A tryptophan juts from a strand of coenzyme PQQ synthesis protein D (PqqD), offering its broad ring to a binder. That strand and the neighbouring helices and loops formed the site for the nanobody followed here. All structures and binding outcomes were computed, and none was measured in an experiment.

Target sequence: MPDLARLDPAFPPVRPSRHVRATVTDDGAMLLDLRGRGRWYALPASGARWWRHLAAGATADQAAEAVAAHYRIDPTRVRADIQAMVADLLSRGLLEIVGRKRRRWWPW

Starting nanobody: QGQLVESGGGLVQPGGSLRLSCADAGDPFGRRGMAWYRQAPGKERELVARILLASFIQYADFVKGRFTISRDNAKSTLYLQMNSLKPEDTAMYYCARAKSLVTDPDTAYYWGQGTRVTVSA

Structure prediction before any mutation:
Amino acid sequence: MPDLARLDPAFPPVRPSRHVRATVTDDGAMLLDLRGRGRWYALPASGARWWRHLAAGATADQAAEAVAAHYRIDPTRVRADIQAMVADLLSRGLLEIVGRKRRRWWPW
Amino acid sequence: QGQLVESGGGLVQPGGSLRLSCADAGDPFGRRGMAWYRQAPGKERELVARILLASFIQYADFVKGRFTISRDNAKSTLYLQMNSLKPEDTAMYYCARAKSLVTDPDTAYYWGQGTRVTVSA
């Protein structure tokens, strides 16, 4: 049976923010936010692998697929965890939505 | 689901050892940072040890090499090996799991109910 979760996630088109310096290893990643005081953030091994694929040009969904394949884990569970991580990274400004000029249509 | 259940606390004499365990059904692949905290009567809860990665472990200064945090991802279990215990180590010890895959110094945690450690003659 096809796994619909692999075909239709609402991962936004994201990229690493330019003010983030990442040190990525097989055991995890340290993200240093160069804005302000230089706050650090840590990702576990699975998140680090996701970040590595993203930084290399993969989409968020392709990166999630790569993580699921590497660990031989149900892609649906991996995608759910990654969606939460992406939301968190976006809220902290460690990811940014890929540049788009979007006009909002106002009713007035 | 995903409750944290600590065990291994007890009464021990100074210089003794205990091994605390924390079963964590909610993070079967070690995808989140985890920590041990403690709270002595009249004091605020304080970090004892944090494991974010196999290669990134933080200990509080008072540990001074006496405690070792470790994790067995196959058993979904976090450990704290406590050696050379002192009366000052008497406290309730809590297992903590980061609420997010992204961990920072101000990370919010899910907490266990704690296990009591008493070090006295």

Residues are numbered sequentially along each chain, without an antibody numbering scheme. At the start, the target's tryptophan, Trp40, lay against Leu52 and Phe56 of the binder's CDR2 loop and Pro105 of CDR3. CDR3 also reached across to target Asp88 and Arg92, while CDR1 rested on target Ile73 and Arg77. Each trial changed the running best, initially this starting nanobody, and was compared with it.

## Trial 1: Position 102

Changing binder Val102 to Tyr gave a design predicted to bind worse. The CDR3 valine had nestled among target Tyr41, Leu43, Asp88 and Leu89. The variant could not be placed reliably, so it is only an inference that tyrosine was too bulky for this largely hydrophobic pocket.

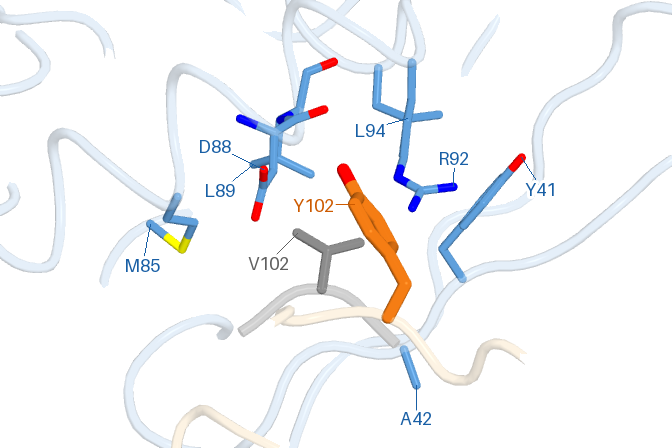
Binder Val102 to Tyr, with the old side chain gray, the new one orange and target residues, including Tyr41, Asp88 and Leu89, blue. Here and below, any dashes link polar atoms that lie close in one sampled model; the description keeps to bonds found in a majority of the models.

## Trial 2: Position 100

With binder Ser100 changed to Pro in CDR3, the design ranked lower. Serine had hydrogen-bonded to target Asp88, and the variant had no dependable pose. Proline lacks a hydrogen-bond donor and restricts the backbone, either of which could have mattered.

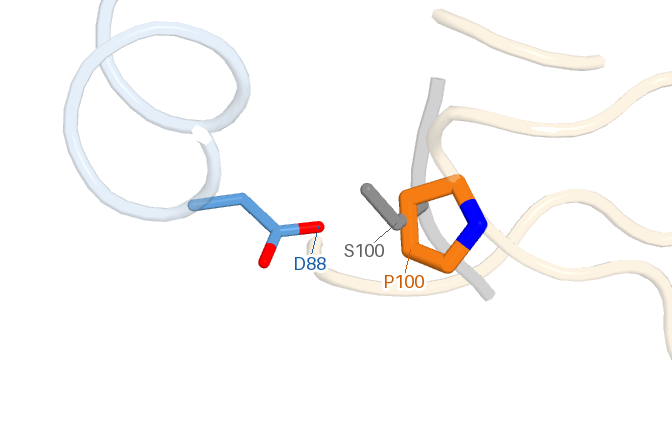
Binder Ser100 to Pro beside target Asp88.

## Trial 3: Position 102

Binder Val102 to Met was predicted to bind worse. Its placement was too uncertain to compare with valine's packing around target Leu43 and Leu89. Methionine is hydrophobic but longer and unbranched, suggesting that shape mattered as well as greasiness.

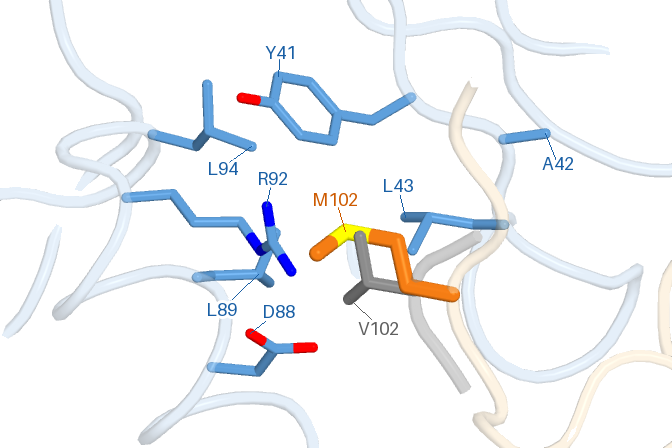
Binder Val102 to Met among target Tyr41, Leu43, Asp88 and Leu89.

## Trial 4: Positions 31 and 101

Binder Arg31 to Lys and Leu101 to Thr together left the ranking about the same. In CDR1, arginine had only grazed target Pro44 and Ser46, and lysine merely brushed Pro44. In CDR3, threonine kept leucine's contacts with target Pro44 and Met85 but lost Asp81. The binder's Asp27 gained a salt bridge to target Arg77 while approaching the like-charged Asp81, effects that may have cancelled. Neither change was kept.

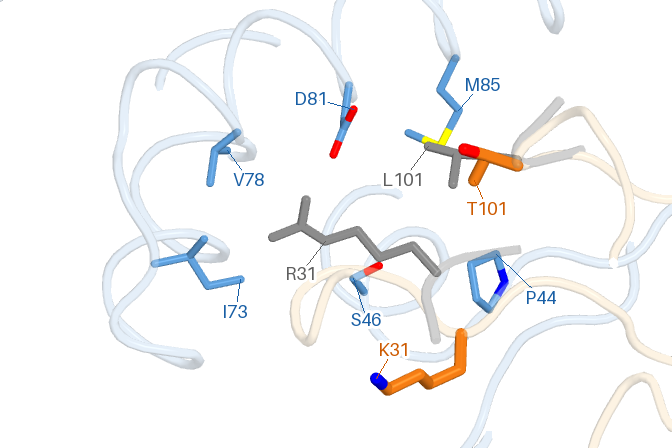
Binder Arg31 to Lys and Leu101 to Thr near target Pro44, Ser46, Asp81 and Met85.

## Trial 5: Positions 52 and 56

A variant pairing binder Leu52 to Ser with Phe56 to Val ranked lower. Leucine had lain against target Trp40 and Ala42, and phenylalanine against Met30 and Trp40. No trustworthy pose emerged. Shrinking both CDR2 side chains probably removed hydrophobic cover from the tryptophan, though their separate effects were unknown.

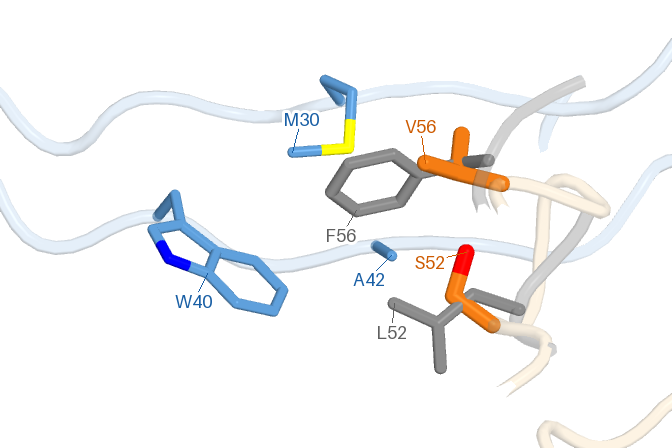
Binder Leu52 to Ser and Phe56 to Val, laid onto the earlier design's pose, with target Met30, Trp40 and Ala42.

## Trial 6: Position 104

Predicted binding worsened when binder Asp104 was changed to Lys. This CDR3 aspartate had formed salt bridges with target Arg39 and Arg92 and leaned on Tyr41. The variant's pose was uncertain, but a positive charge between two arginines would be expected to turn attraction into repulsion.

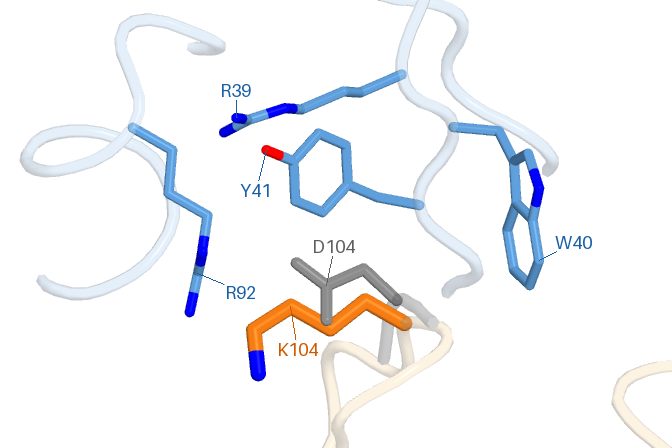
Binder Asp104 to Lys with target Arg39, Trp40, Tyr41 and Arg92.

## Trial 7: Position 28

Binder Pro28 to Ile ranked higher and became the running best. The CDR1 proline had rested on target Arg77. Isoleucine met target Ile73 instead, while binder Phe29 lost its own contact there. This exchange did not clearly explain the gain, though removing proline may have let the loop settle differently.

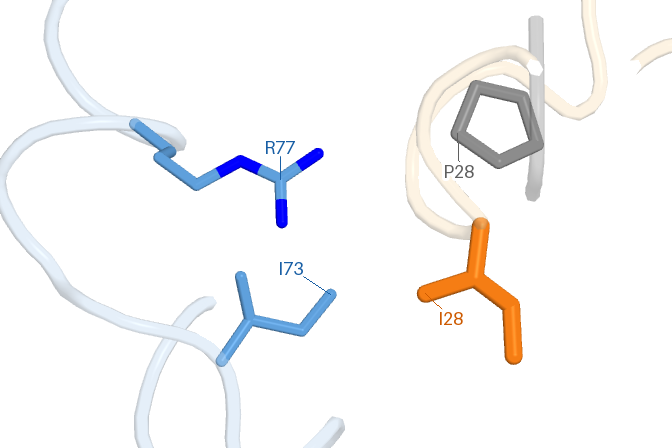
Binder Pro28 to Ile beside target Ile73 and Arg77.

## Trial 8: Position 31

After binder Arg31 was changed to Asp, the design was predicted to bind better, and the change was carried forward. Arginine had only skimmed target Pro44 and Ala45. Aspartate sat against Pro44 and hydrogen-bonded to both the backbone and side chain of target Ser46. That serine lies near the start of a helix, where free backbone NH groups plausibly suit a short, negative side chain. Binder Phe29 also gained contact with target Tyr71 and Ile73.

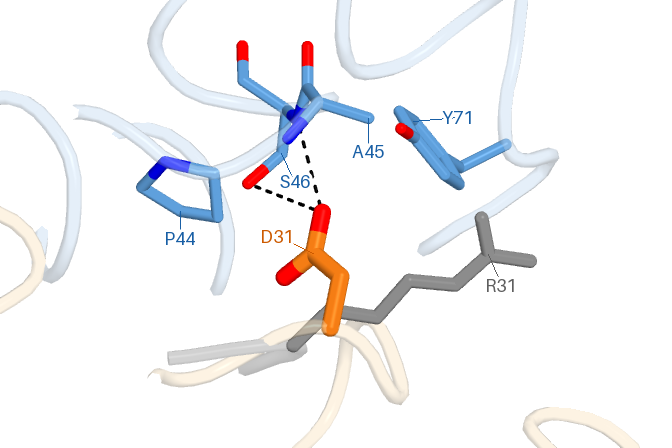
Binder Arg31 to Asp with target Pro44, Ala45, Ser46 and Tyr71.

## Trial 9: Position 56

Binder Phe56 to Tyr ranked level with the running best and was not kept. Phenylalanine had touched target Trp40, whereas tyrosine made no lasting contact, and binder Ser100 gained packing against target Asp88. The ring's contact with the tryptophan therefore seemed dispensable in this setting.

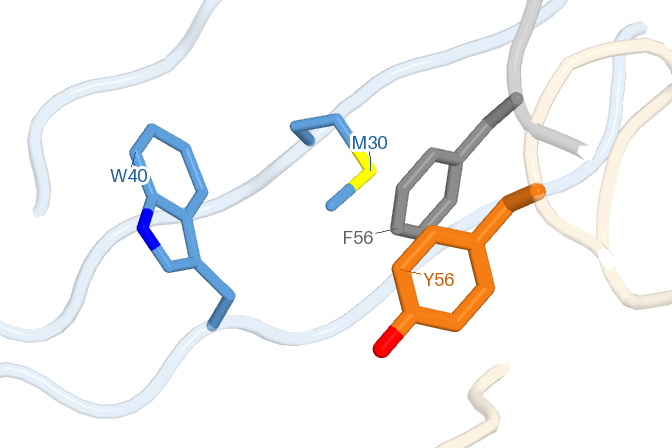
Binder Phe56 to Tyr near target Met30 and Trp40.

## Trial 10: Positions 31 and 101

Combining binder Asp31 to Val with Leu101 to Ile produced a design that ranked far lower. Valine lost aspartate's hydrogen bonds to target Ser46 and found no stable partner. Isoleucine retained target Pro44 and Met85 and added Ala84. Elsewhere, binder Ile28 traded target Arg77 for Ser46, Asp81 and Ile82, and binder Phe29 left target Ser46 and Val67. Losing the aspartate was the likelier cause, but neither change was tested alone.

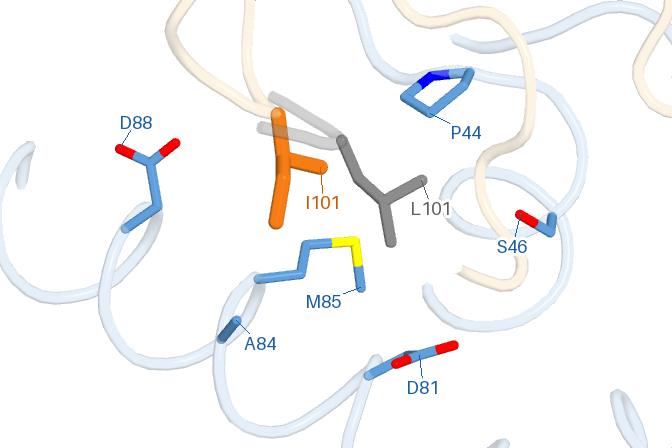
Binder Leu101 to Ile among target Pro44, Ala84 and Met85.

## Trial 11: Positions 29 and 101

Binder Phe29 to Arg together with Leu101 to Asp was predicted to bind far worse. In the running best, the phenylalanine filled a pocket lined by target Ser46, Val67, Tyr71, Ile73, Val78 and Asp81, and the leucine covered Pro44 and Met85. The variant yielded no convincing pose. Both changes put charges where nonpolar packing had been, so either or both could have been responsible.

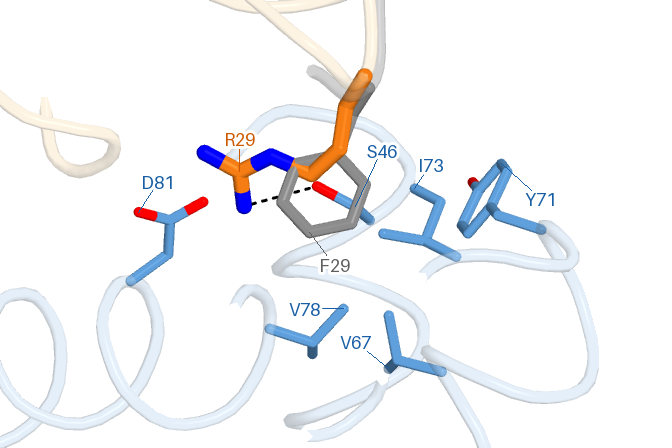
Binder Phe29 to Arg with target Val67, Tyr71, Ile73 and Val78.

## Trial 12: Positions 28 and 53

The design with binder Ile28 to Leu and Leu53 to Phe ranked higher, and both changes entered the running best. Leu28 kept isoleucine's contacts with target Arg77 and Asp81 and added Ile73 and Val78. In CDR2, Leu53 had reached only target Ala42, whereas phenylalanine also spread across Asp27, Gly28, Ala29 and Met30. Small residues leave a strand's backbone accessible, which may suit a flat ring. Binder Ser55 also gained a hydrogen bond to target Asp27. Neither change could be credited alone.

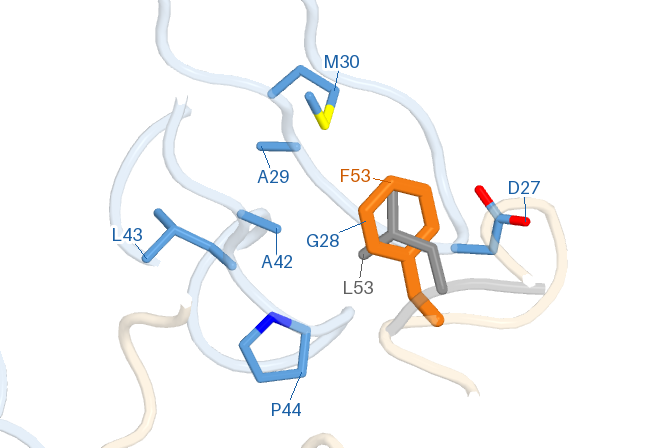
Binder Leu53 to Phe beside target Asp27, Gly28, Ala29, Met30 and Ala42.

## Trial 13: Positions 29 and 53

Changing binder Phe29 to Trp and Phe53 to Glu sent the design far lower in the ranking. Tryptophan reached target Ile82 and hydrogen-bonded to Asp81 but lost Tyr71 and Ile73, while binder Leu28 came away from target Ile73, Val78 and Asp81. Glutamate only brushed target Asp27 and Gly28. The larger ring may have displaced its neighbour, and the acid may have been repelled by target Asp27, but these effects could not be separated.

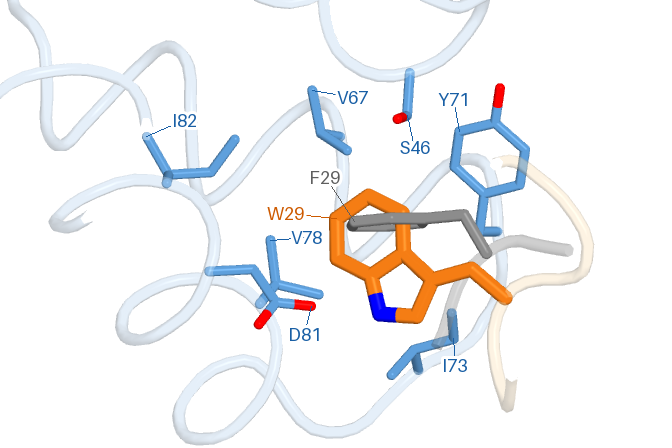
Binder Phe29 to Trp among target Val67, Tyr71, Ile73, Asp81 and Ile82.

## Trial 14: Position 104

Binder Asp104 to Tyr was predicted to bind far worse. The salt bridges to target Arg39 and Arg92 vanished. Tyrosine instead lay against target Trp40 and made a backbone hydrogen bond with Ala42, while binder Leu52 and Pro105 lost the tryptophan. Taken with the lysine result, this suggested that the position needed its negative charge.

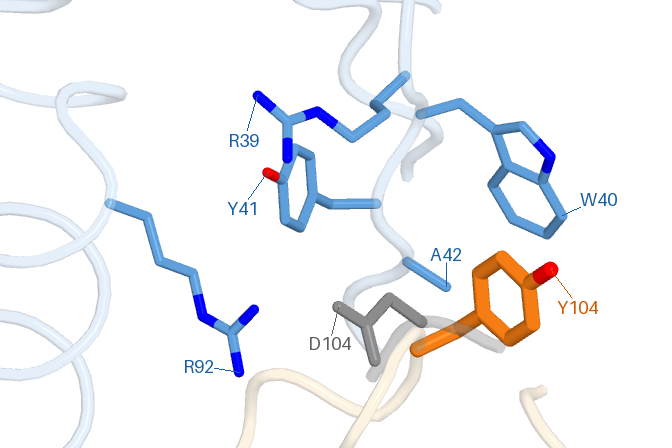
Binder Asp104 to Tyr near target Arg39, Trp40, Ala42 and Arg92.

## Trial 15: Position 102

The design ranked far lower with binder Val102 changed to Phe. The ring kept all of valine's partners and added target Arg92, but neighbouring binder Thr103 lost a hydrogen bond to the backbone of target Ala42. The extra bulk may have nudged CDR3 away from the strand, so that broader contact came with a poorer fit.

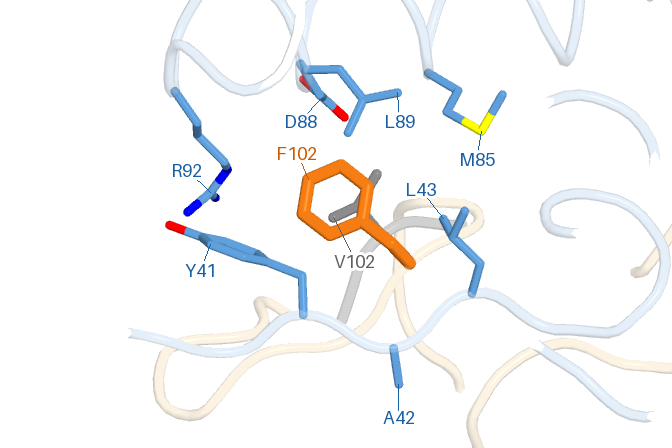
Binder Val102 to Phe with target Tyr41, Ala42, Leu43, Leu89 and Arg92.

## Trial 16: Position 100

Binder Ser100 to Thr ranked lower. Threonine preserved the hydrogen bond to target Asp88 and added packing against it and Ala84, and binder Val102 gained target Met85. In CDR2, however, Phe53 lost target Ala29 and Ala54 lost target Asp27. These mixed shifts gave no clear explanation.

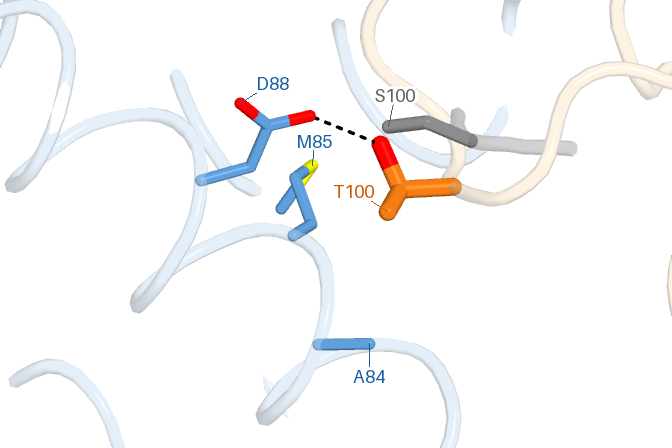
Binder Ser100 to Thr beside target Ala84, Met85 and Asp88.

## Trial 17: Position 102

Changing binder Val102 to Gln made predicted binding far worse. No reliable pose showed what replaced valine's contacts with target Tyr41, Leu43, Asp88 and Leu89. Like every replacement tried here, glutamine was larger than valine, pointing to a size limit, and its polar amide may have added a burial cost.

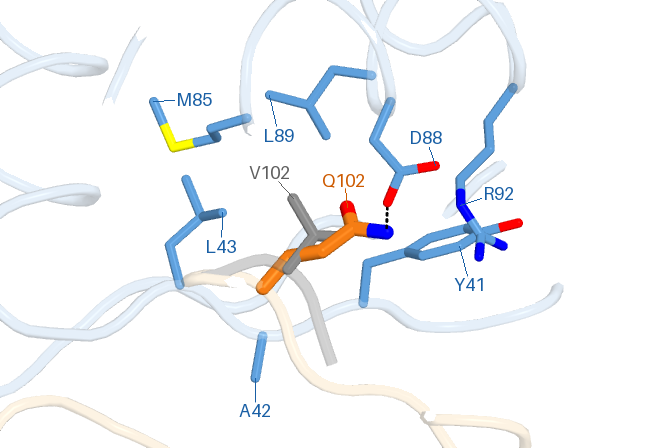
Binder Val102 to Gln among target Tyr41, Leu43, Asp88 and Leu89.

## The final design

The best design overall came from trial 12 and ranked far higher than the start. It carried binder Pro28 to Leu (by way of Ile), Arg31 to Asp and Leu53 to Phe, and its interface was predicted with confidence.

Final nanobody: QGQLVESGGGLVQPGGSLRLSCADAGDLFGDRGMAWYRQAPGKERELVARILFASFIQYADFVKGRFTISRDNAKSTLYLQMNSLKPEDTAMYYCARAKSLVTDPDTAYYWGQGTRVTVSA

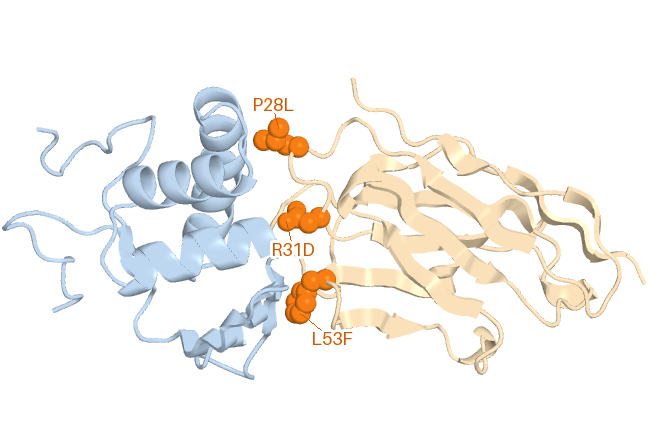
The whole final complex, with the target pale blue, the binder pale orange and side chains that differ from the start as orange spheres.

## What PqqD wants from a binder

In CDR1, the predictions favored aspartate at 31 to hydrogen-bond with target Ser46, an aliphatic side chain at 28, and phenylalanine at 29 among target Val67, Tyr71, Ile73 and Val78. In CDR2, they favored an aromatic ring at 53 over the strand around target Gly28, and hydrophobic cover for target Trp40 from 52 and 56, although tyrosine was tolerated at 56. The evidence for 29, 52 and 53 came only from paired changes.

In CDR3, they favored serine at 100 facing target Asp88, compact valine at 102 beside target Leu43 and Leu89, and aspartate at 104 between target Arg39 and Arg92, with Thr103 hydrogen-bonded to the backbone of target Ala42. Binder position 101 appeared to accept leucine or threonine. The predictions argued against enlarging 100 or 102, giving up the negative charge at 31 or 104, and placing charges on the nonpolar contacts at 29, 53 or 101.